# Editing a minibinder against the ArsD repressor

The target was ArsD, the arsenical resistance operon transcriptional repressor from Longimonas, or possibly one domain of it: MPLPTFSASLNRTKATMPKEATMPTIDVFDPPMCCSTGVCGPEADETLVAFSGALRKLRRHGAEVTRYNPSTTPEAFMDTAVVYDALMDDGHDVLPLILVDGEIVHTGDYPSRDELNQLVGLEPA

The starting design was a 78-residue minibinder: SFPKEIIEELMAIFEKELRKKGEDDFDEKEFMKDLLRELPEEFYDNRLKKYKTREEQRNVALRIFKLFYILYKAMKEQ

Folding the sequences together gives this model.
């Protein structure tokens, strides 16, 4: 074999990692709200619609995405120590709160799609 | 982790005591005292028996009530 390079070492477009190795776990802790999709009232919330779309795209690419709402899944807010402690320390303004692989990466608002991709490791900073 | 039954029972007490306040502002510390007073001894005995002392059991319930209060404040600010 004249060159020890696989296409992966010189070609970063496709074959650098197995799909399983690029599957982050994303947990979103929403504030109390009518719904998380942004289409709950007479006008759509464009930020929530865009954020929900970004999560759906990440899920299609293999991310494990879960959303928690205080009305339907209050136990998650009690059972997730880093989330509970953030709420006790800083109050409800930390919501929405986003975990990637169990660590807080974002609080207080919904990031844009580009920001979310960066936070989950799909784009360089 | 907390079983859903514990959360549901504590939420029922929280909502009942909250309804007594109506729309009035109230003191958080006094509200927490009212909540703990409303917990029957059998709740501690049946739901929180894995904790060794009554003080530990009350502290667990208080942690959950404090979370409910923070989430209630978030709803109220909408």
């Amino acid at each position: 074999m004249p060159l020890p390079t696989f296409s992966a070492s010189l070609n970063r477009t496709k074959a650098t990692m197995p799909k399983e190795a690029t599957m982050p776990t994303i947990d979103v802790f929403d504030p109390p709200m009518c719904c998380s999709t942004g289409v709950c009232g007479p006008e759509a919330d464009e930020t929530l619609v865009a954020f929900s779309g970004a999560l759906r795209k990440l899920r299609r690419h293999g991310a494990e995405v879960t959303r928690y709402n205080p009305s339907t899944t209050p136990e998650a807010f009690m059972d997730t120590a880093v989330v509970y402690d953030a709420l006790m320390d800083d109050g409800h303004d930390v919501l929405p709160l986003i975990l990637v692989d169990g660590e807080i990466v974002h609080t207080g608002d919904y990031p844009s799609r580009d920001e979310l991709n960066q936070l989950v490791g799909l784009e360089p900073a | 982790s907390f079983p859903k039954e514990i959360i549901e029972e504590l939420m029922a007490i929280f909502e009942k005591e909250l309804r007594k306040k109506g729309e009035d502002d109230f003191d958080e510390k006094e509200f927490m005292k009212d909540l703990l007073r409303e917990l029957p001894e059998e709740f501690y005995d049946n739901r929180l028996k894995k904790y060794k002392t009554r003080e530990e059991q009350r502290n667990v319930a208080l942690r959950i009530f404090k979370l409910f209060y923070i989430l209630y404040k978030a709803m109220k600010e909408q």

The site on the target was largely nonpolar. Its helices presented Pro74, Phe77, Met78, Tyr84, Leu87 and Met88, along with Glu75, Asp79 and His92, and its loops added Pro32 and Pro70. The binder laid its fourth helix across this surface, while its N-terminus and first helix met the stretch from target Pro74 to Asp79.

All structures and binding outcomes here were predicted by computer, and none was measured. Each step made an edit to the template, meaning the best design up to that point.

1. The first edit was glutamine in place of Ala74, which sat in the binder's fourth helix against target Pro32 and His92. When glutamine went into the binder, predicted affinity fell sharply, and the template kept its alanine. Gln74 still met both residues and reached target Pro31, while binder Ile7 lost touch with target Glu75. The longer side chain probably lacked room and disturbed the way the binder sat.

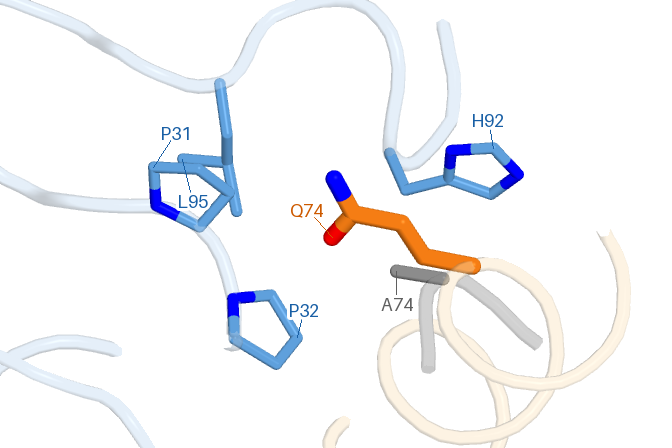
Glutamine (orange) in place of binder Ala74 (gray), with target Pro31, Pro32, His92 and Leu95 in blue. The close-ups each come from a single predicted structure, whose polar contacts are dashed; the discussion ignores those that don't recur across predictions.

2. Next came alanine in place of Ile64, a fourth-helix residue resting on target Met78. The alanine variant gained predicted affinity and became the template. Ala64 still touched Met78, binder Leu71 picked up target Pro32, and binder Ser1 drew away from target Asp79. Trimming the branched side chain may have let the helix settle more comfortably onto the target.

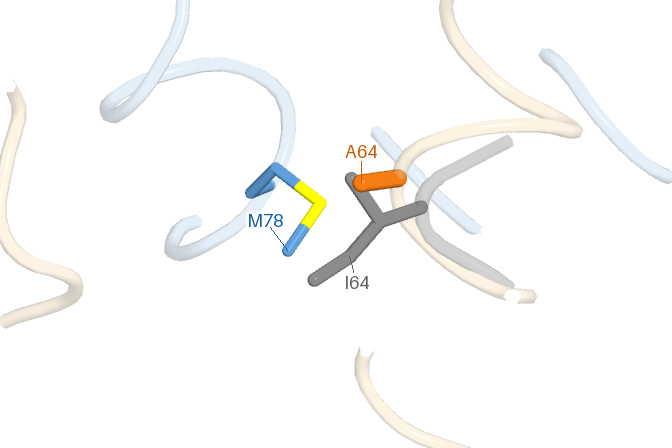
Alanine in place of binder Ile64, beside target Met78.

3. This step put phenylalanine in place of Leu71, which reached from the fourth helix to target Pro32 and Pro70. Taken alone, the edit was expected to tighten binding, and it was carried into the template. Phe71 kept both prolines and added target Phe77, while binder Met75 gained target Cys34. Aromatic rings pack well against prolines and other rings, so phenylalanine likely filled this nonpolar space more completely.

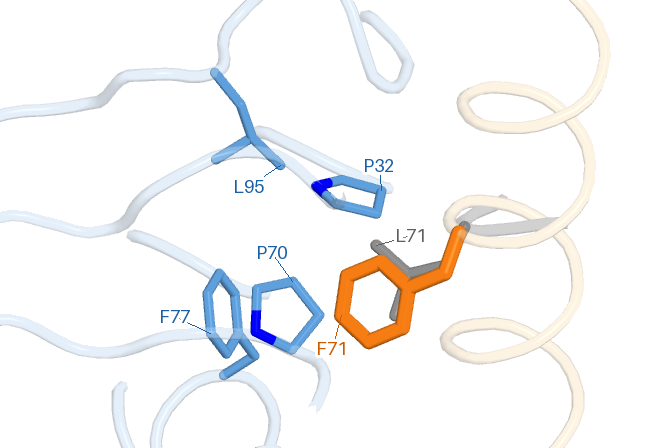
Phenylalanine in place of binder Leu71, with target Pro32, Pro70, Phe77 and Leu95.

4. Serine was tried in place of Ala74, the binder residue lying against target Pro32 and His92. Set side by side, variant and template were predicted to bind about equally, and alanine stayed. Ser74 kept the same partners. Considered with the glutamine result, this suggested that size mattered more here than polarity.

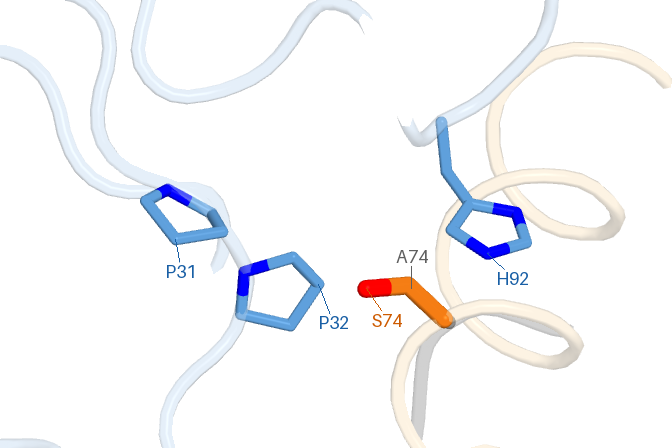
Serine in place of binder Ala74, with target Pro31, Pro32 and His92.

5. Aspartate went in place of Lys73, a fourth-helix residue that only grazed target His92. After the edit, the modelled binder held on about as tightly as the template, which was retained. Asp73 was just as marginal a neighbour of His92, and binder Met75 lost target Cys34. The position was probably too peripheral for a charge reversal to matter.

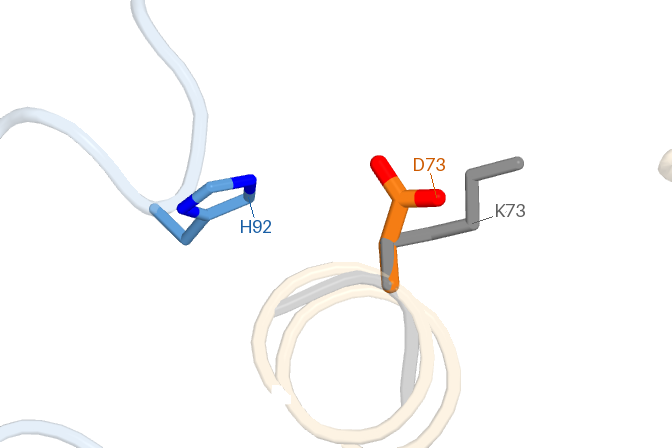
Aspartate in place of binder Lys73, near target His92.

6. At the binder's N-terminus, asparagine went in place of Ser1, which by then scarcely reached target Asp79. With asparagine there, computed affinity held, and the template was unchanged. Asn1 likewise only brushed Asp79, so neither polar side chain seemed to contribute much from the end of the chain.

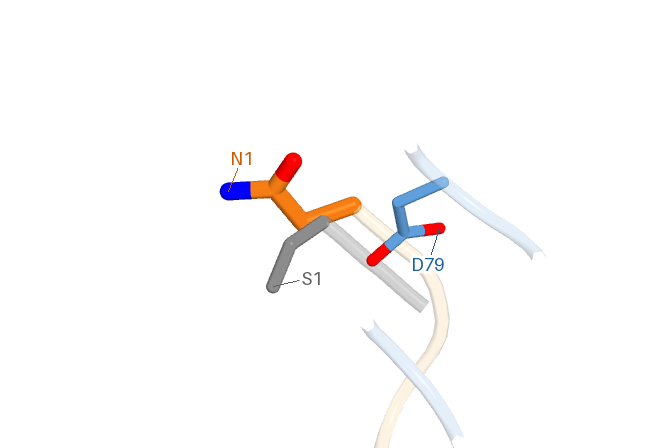
Asparagine in place of binder Ser1, near target Asp79.

7. The next edit was valine in place of binder Lys73, at the fringe of target His92. The valine variant kept roughly the same predicted affinity and was not adopted. Val73 did lie against the histidine, but binder Met75 lost target Cys34. The gain and loss may have cancelled, or both may have been minor.

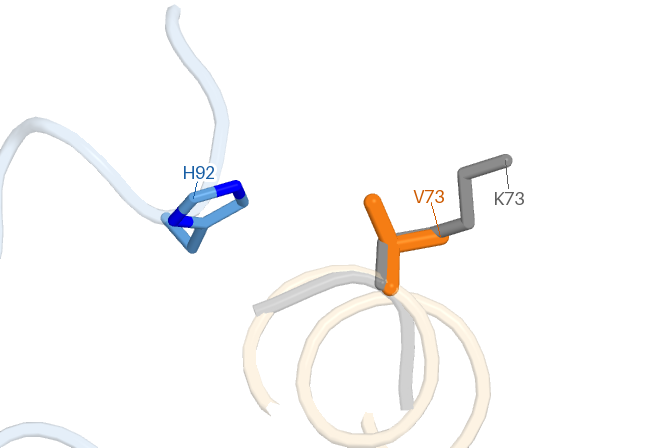
Valine in place of binder Lys73, with target His92.

8. In the first helix, methionine went in place of Lys4, which hydrogen-bonded to the backbone of target Thr72 and leaned on target Glu75. On its own, this edit was expected to leave binding about level, so lysine remained. Met4 exchanged those contacts for target Pro74, and binder Met75 parted from target Cys34. Nonpolar packing may have made up for the missing hydrogen bond.

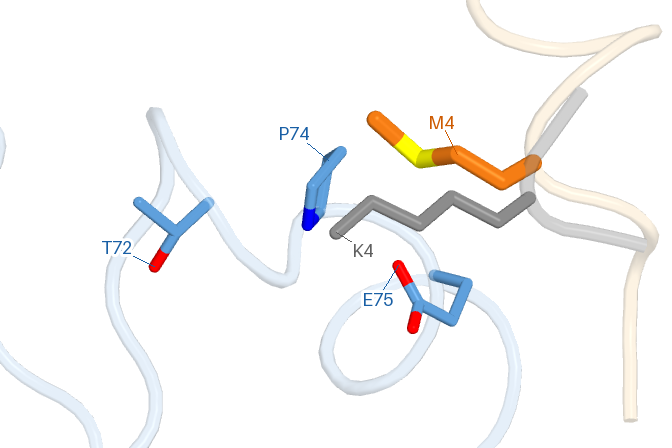
Methionine in place of binder Lys4, with target Thr72, Pro74 and Glu75.

9. Lysine was tried in place of Arg63, a fourth-helix residue that lay against target Tyr84 and hydrogen-bonded to it through its own backbone. Compared with the template, the variant bound about the same in the prediction, and arginine was kept. Lys63 preserved both interactions, touched target Met78 and hydrogen-bonded to that residue's backbone. Either long basic side chain apparently served Tyr84, though the contacts did not explain why the additions brought no gain.

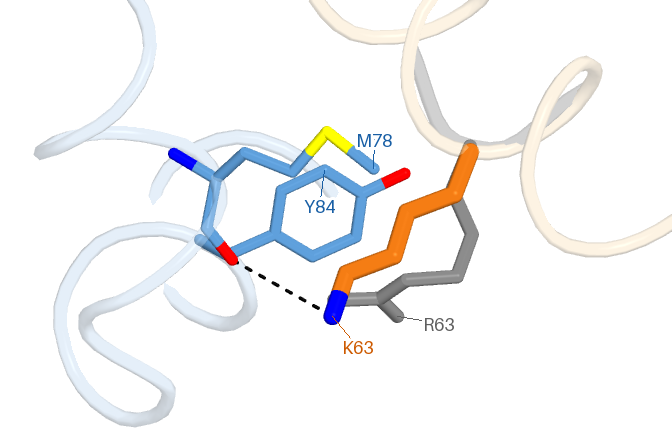
Lysine in place of binder Arg63, with target Met78 and Tyr84.

10. Asparagine went in place of Leu67, which pointed from the fourth helix toward target Phe77, Met78 and Tyr84. After this edit, the binder was predicted to hold on far more loosely than the template, and leucine stayed. The variant could not be placed reliably on the target, leaving no new contacts to interpret. A polar amide would presumably pay heavily to shed its water among these hydrophobic side chains.

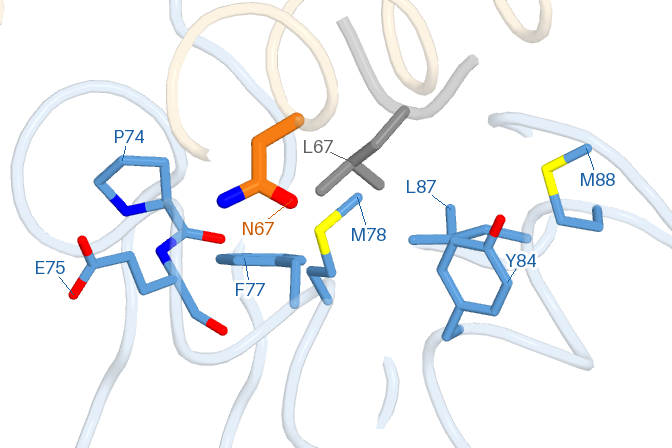
Asparagine in place of binder Leu67, with target residues including Phe77, Met78, Tyr84 and Leu87.

11. This step put aspartate in place of Met11, a first-helix residue touching target Pro74. When aspartate went in, predicted affinity stayed about level, and the template stood. Asp11 found no consistent partner on the target, which suggested that the methionine contact had been dispensable.

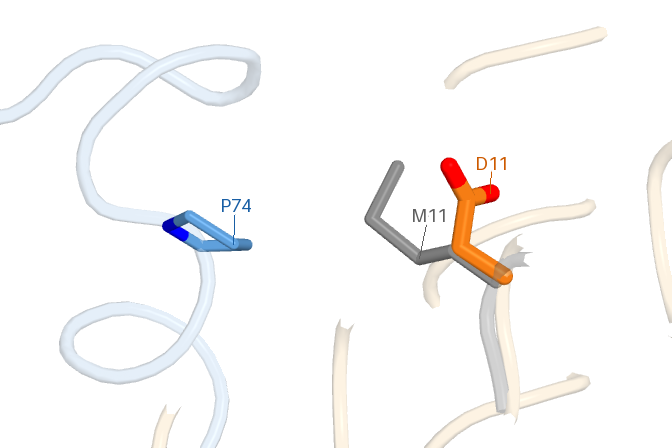
Aspartate in place of binder Met11, with target Pro74.

12. Threonine went in place of Glu77, which hydrogen-bonded to target His92 from the end of the binder's fourth helix. The threonine variant kept its computed affinity without displacing the template. Thr77 made only glancing contact with the histidine. The hydrogen bond was probably worth little, as is common where water can compete at an interface edge.

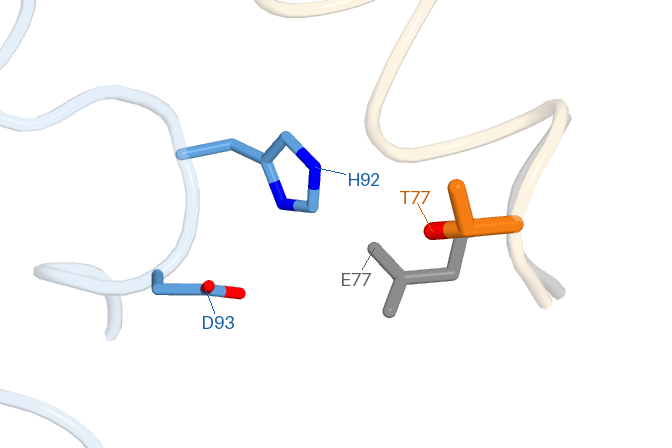
Threonine in place of binder Glu77, with target His92 and Asp93.

13. Threonine was then tried in place of Ile7, which rested on target Pro74 and Glu75 from the first helix. Taken alone, the variant was expected to bind about as tightly as the template, so isoleucine remained. Thr7 kept both neighbours, and binder Lys4 formed a salt bridge with target Glu75. A smaller, more polar branched residue seemed sufficient here.

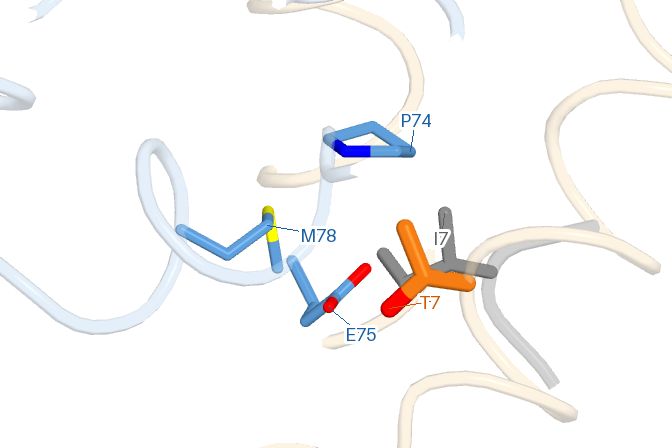
Threonine in place of binder Ile7, with target Pro74, Glu75 and Met78.

14. Tyrosine went in place of binder Phe71, whose ring met target Pro32, Pro70 and Phe77. Against the template, the variant was the weaker predicted binder and was set aside. Tyr71 retained only Pro70. Binder Gln78 lost its hydrogen bond to the backbone of target Pro32, although binder Arg63 gained one to the backbone of target Met78. The added hydroxyl probably fitted poorly in the nonpolar space and shifted the ring.

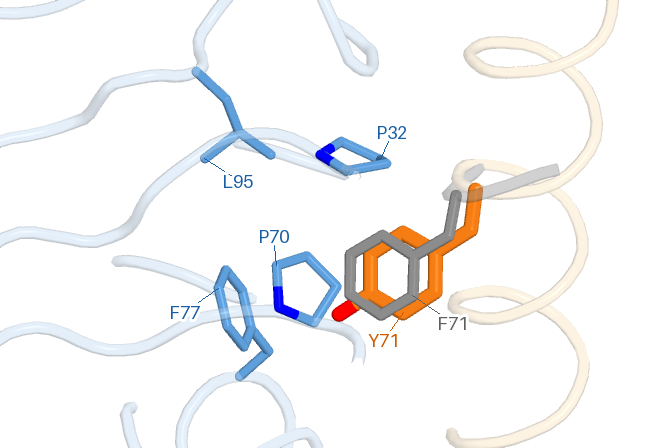
Tyrosine in place of binder Phe71, with target Pro32, Pro70, Phe77 and Leu95.

15. Phenylalanine was tried in place of binder Leu67, amid target Phe77, Met78 and Tyr84. After the edit, the modelled binder held on more loosely, and the template kept leucine. Phe67 touched target Pro70, Pro74, Phe77, Met78 and Leu87 but left Tyr84. Binder Arg63, Ile70 and Phe71 gained contacts with target Met78, Gly91 and Leu95, respectively. However, Phe71 lost target Phe77, and binder Ala74 and Met75 both came off target Pro32. The larger ring likely made room for itself at the expense of its neighbours' packing.

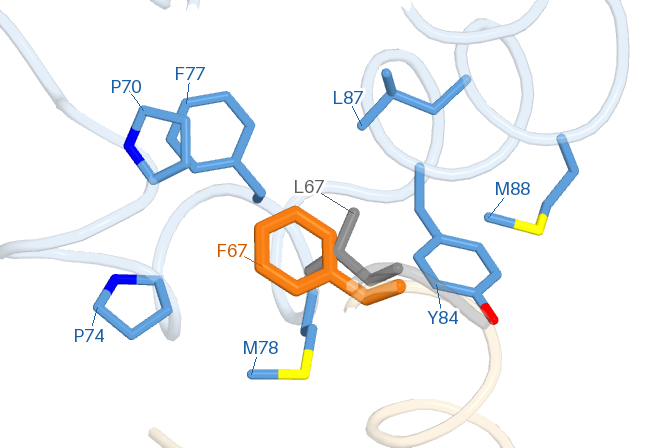
Phenylalanine in place of binder Leu67, with target Pro70, Pro74, Phe77, Met78, Tyr84, Leu87 and Met88.

16. In the N-terminal loop, leucine went in place of Phe2, which touched target Met78 and hydrogen-bonded through its backbone to target Asp79. With leucine in the binder, predicted affinity held, and the template did not change. Leu2 only skimmed those residues, while binder Arg63 gained a hydrogen bond to the backbone of Met78. Either that bond compensated or the loop had contributed little.

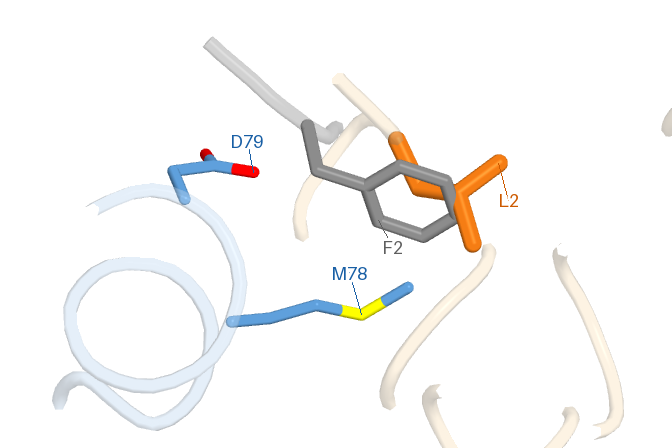
Leucine in place of binder Phe2, with target Met78 and Asp79.

17. Valine went in place of binder Ile7, against target Pro74 and Glu75. The valine variant retained its predicted affinity and was not carried forward. As with threonine, both contacts survived and binder Lys4 made a salt bridge with target Glu75. Isoleucine's extra carbon appeared unnecessary.

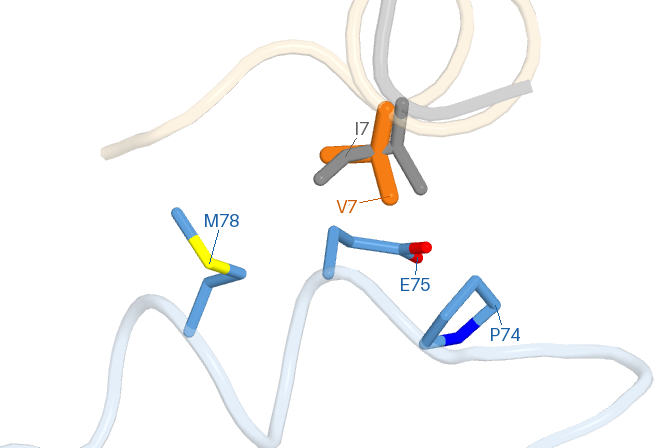
Valine in place of binder Ile7, with target Pro74, Glu75 and Met78.

18. Serine went in place of binder Glu77, the hydrogen-bond partner of target His92. By itself, the edit was expected to leave binding much as it was, and glutamate stayed. Ser77 hardly reached the histidine, which agreed with the threonine result in suggesting that this bond was optional.

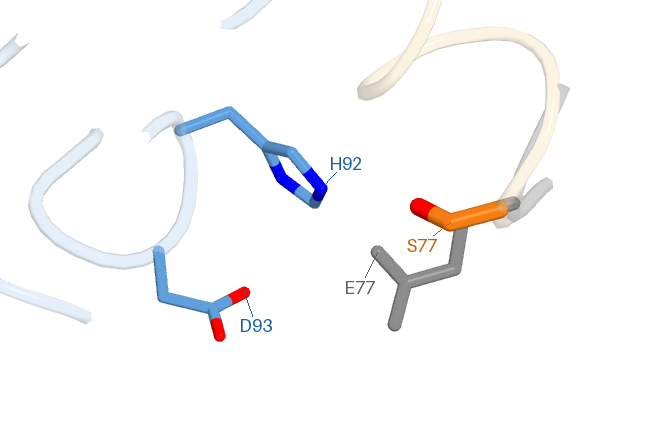
Serine in place of binder Glu77, with target His92 and Asp93.

The best design carried alanine in place of Ile64 and phenylalanine in place of Leu71: SFPKEIIEELMAIFEKELRKKGEDDFDEKEFMKDLLRELPEEFYDNRLKKYKTREEQRNVALRAFKLFYIFYKAMKEQ

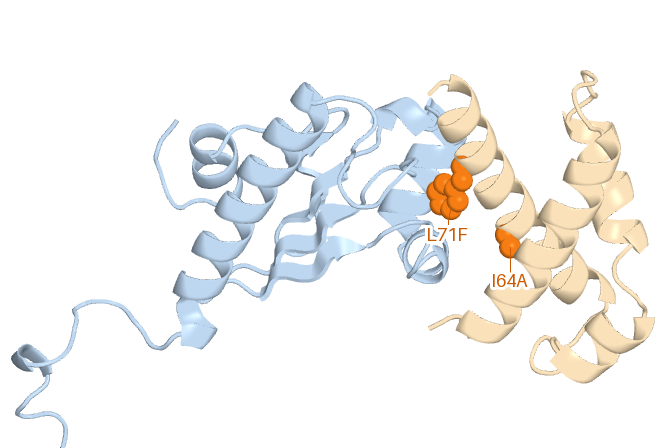
The whole final complex, with the target pale blue, the binder pale orange, and the side chains of binder Ala64 and Phe71 as orange spheres.

This design was predicted to bind far better than the starting one, and its interface was modelled with confidence. The predictions favored a closely fitted, nonpolar face on the binder's fourth helix. That meant a small residue at 64 against target Met78, leucine at 67 among target Phe77, Met78 and Tyr84, phenylalanine at 71 against target Pro32, Pro70 and Phe77, and alanine or serine at 74 beside target Pro32 and His92. Binder Lys66, Ile70, Met75 and Gln78 also met the target but were never edited, so their preferences remained unknown. Binder positions 1, 2, 4, 7, 11, 63, 73 and 77 tolerated the edits tried, with no clear predicted gain.

On the fourth helix, the predictions favored avoiding a polar amide or a bulky ring at 67, a ring hydroxyl at 71, and a long side chain at 74, even where a larger residue reached more of the target.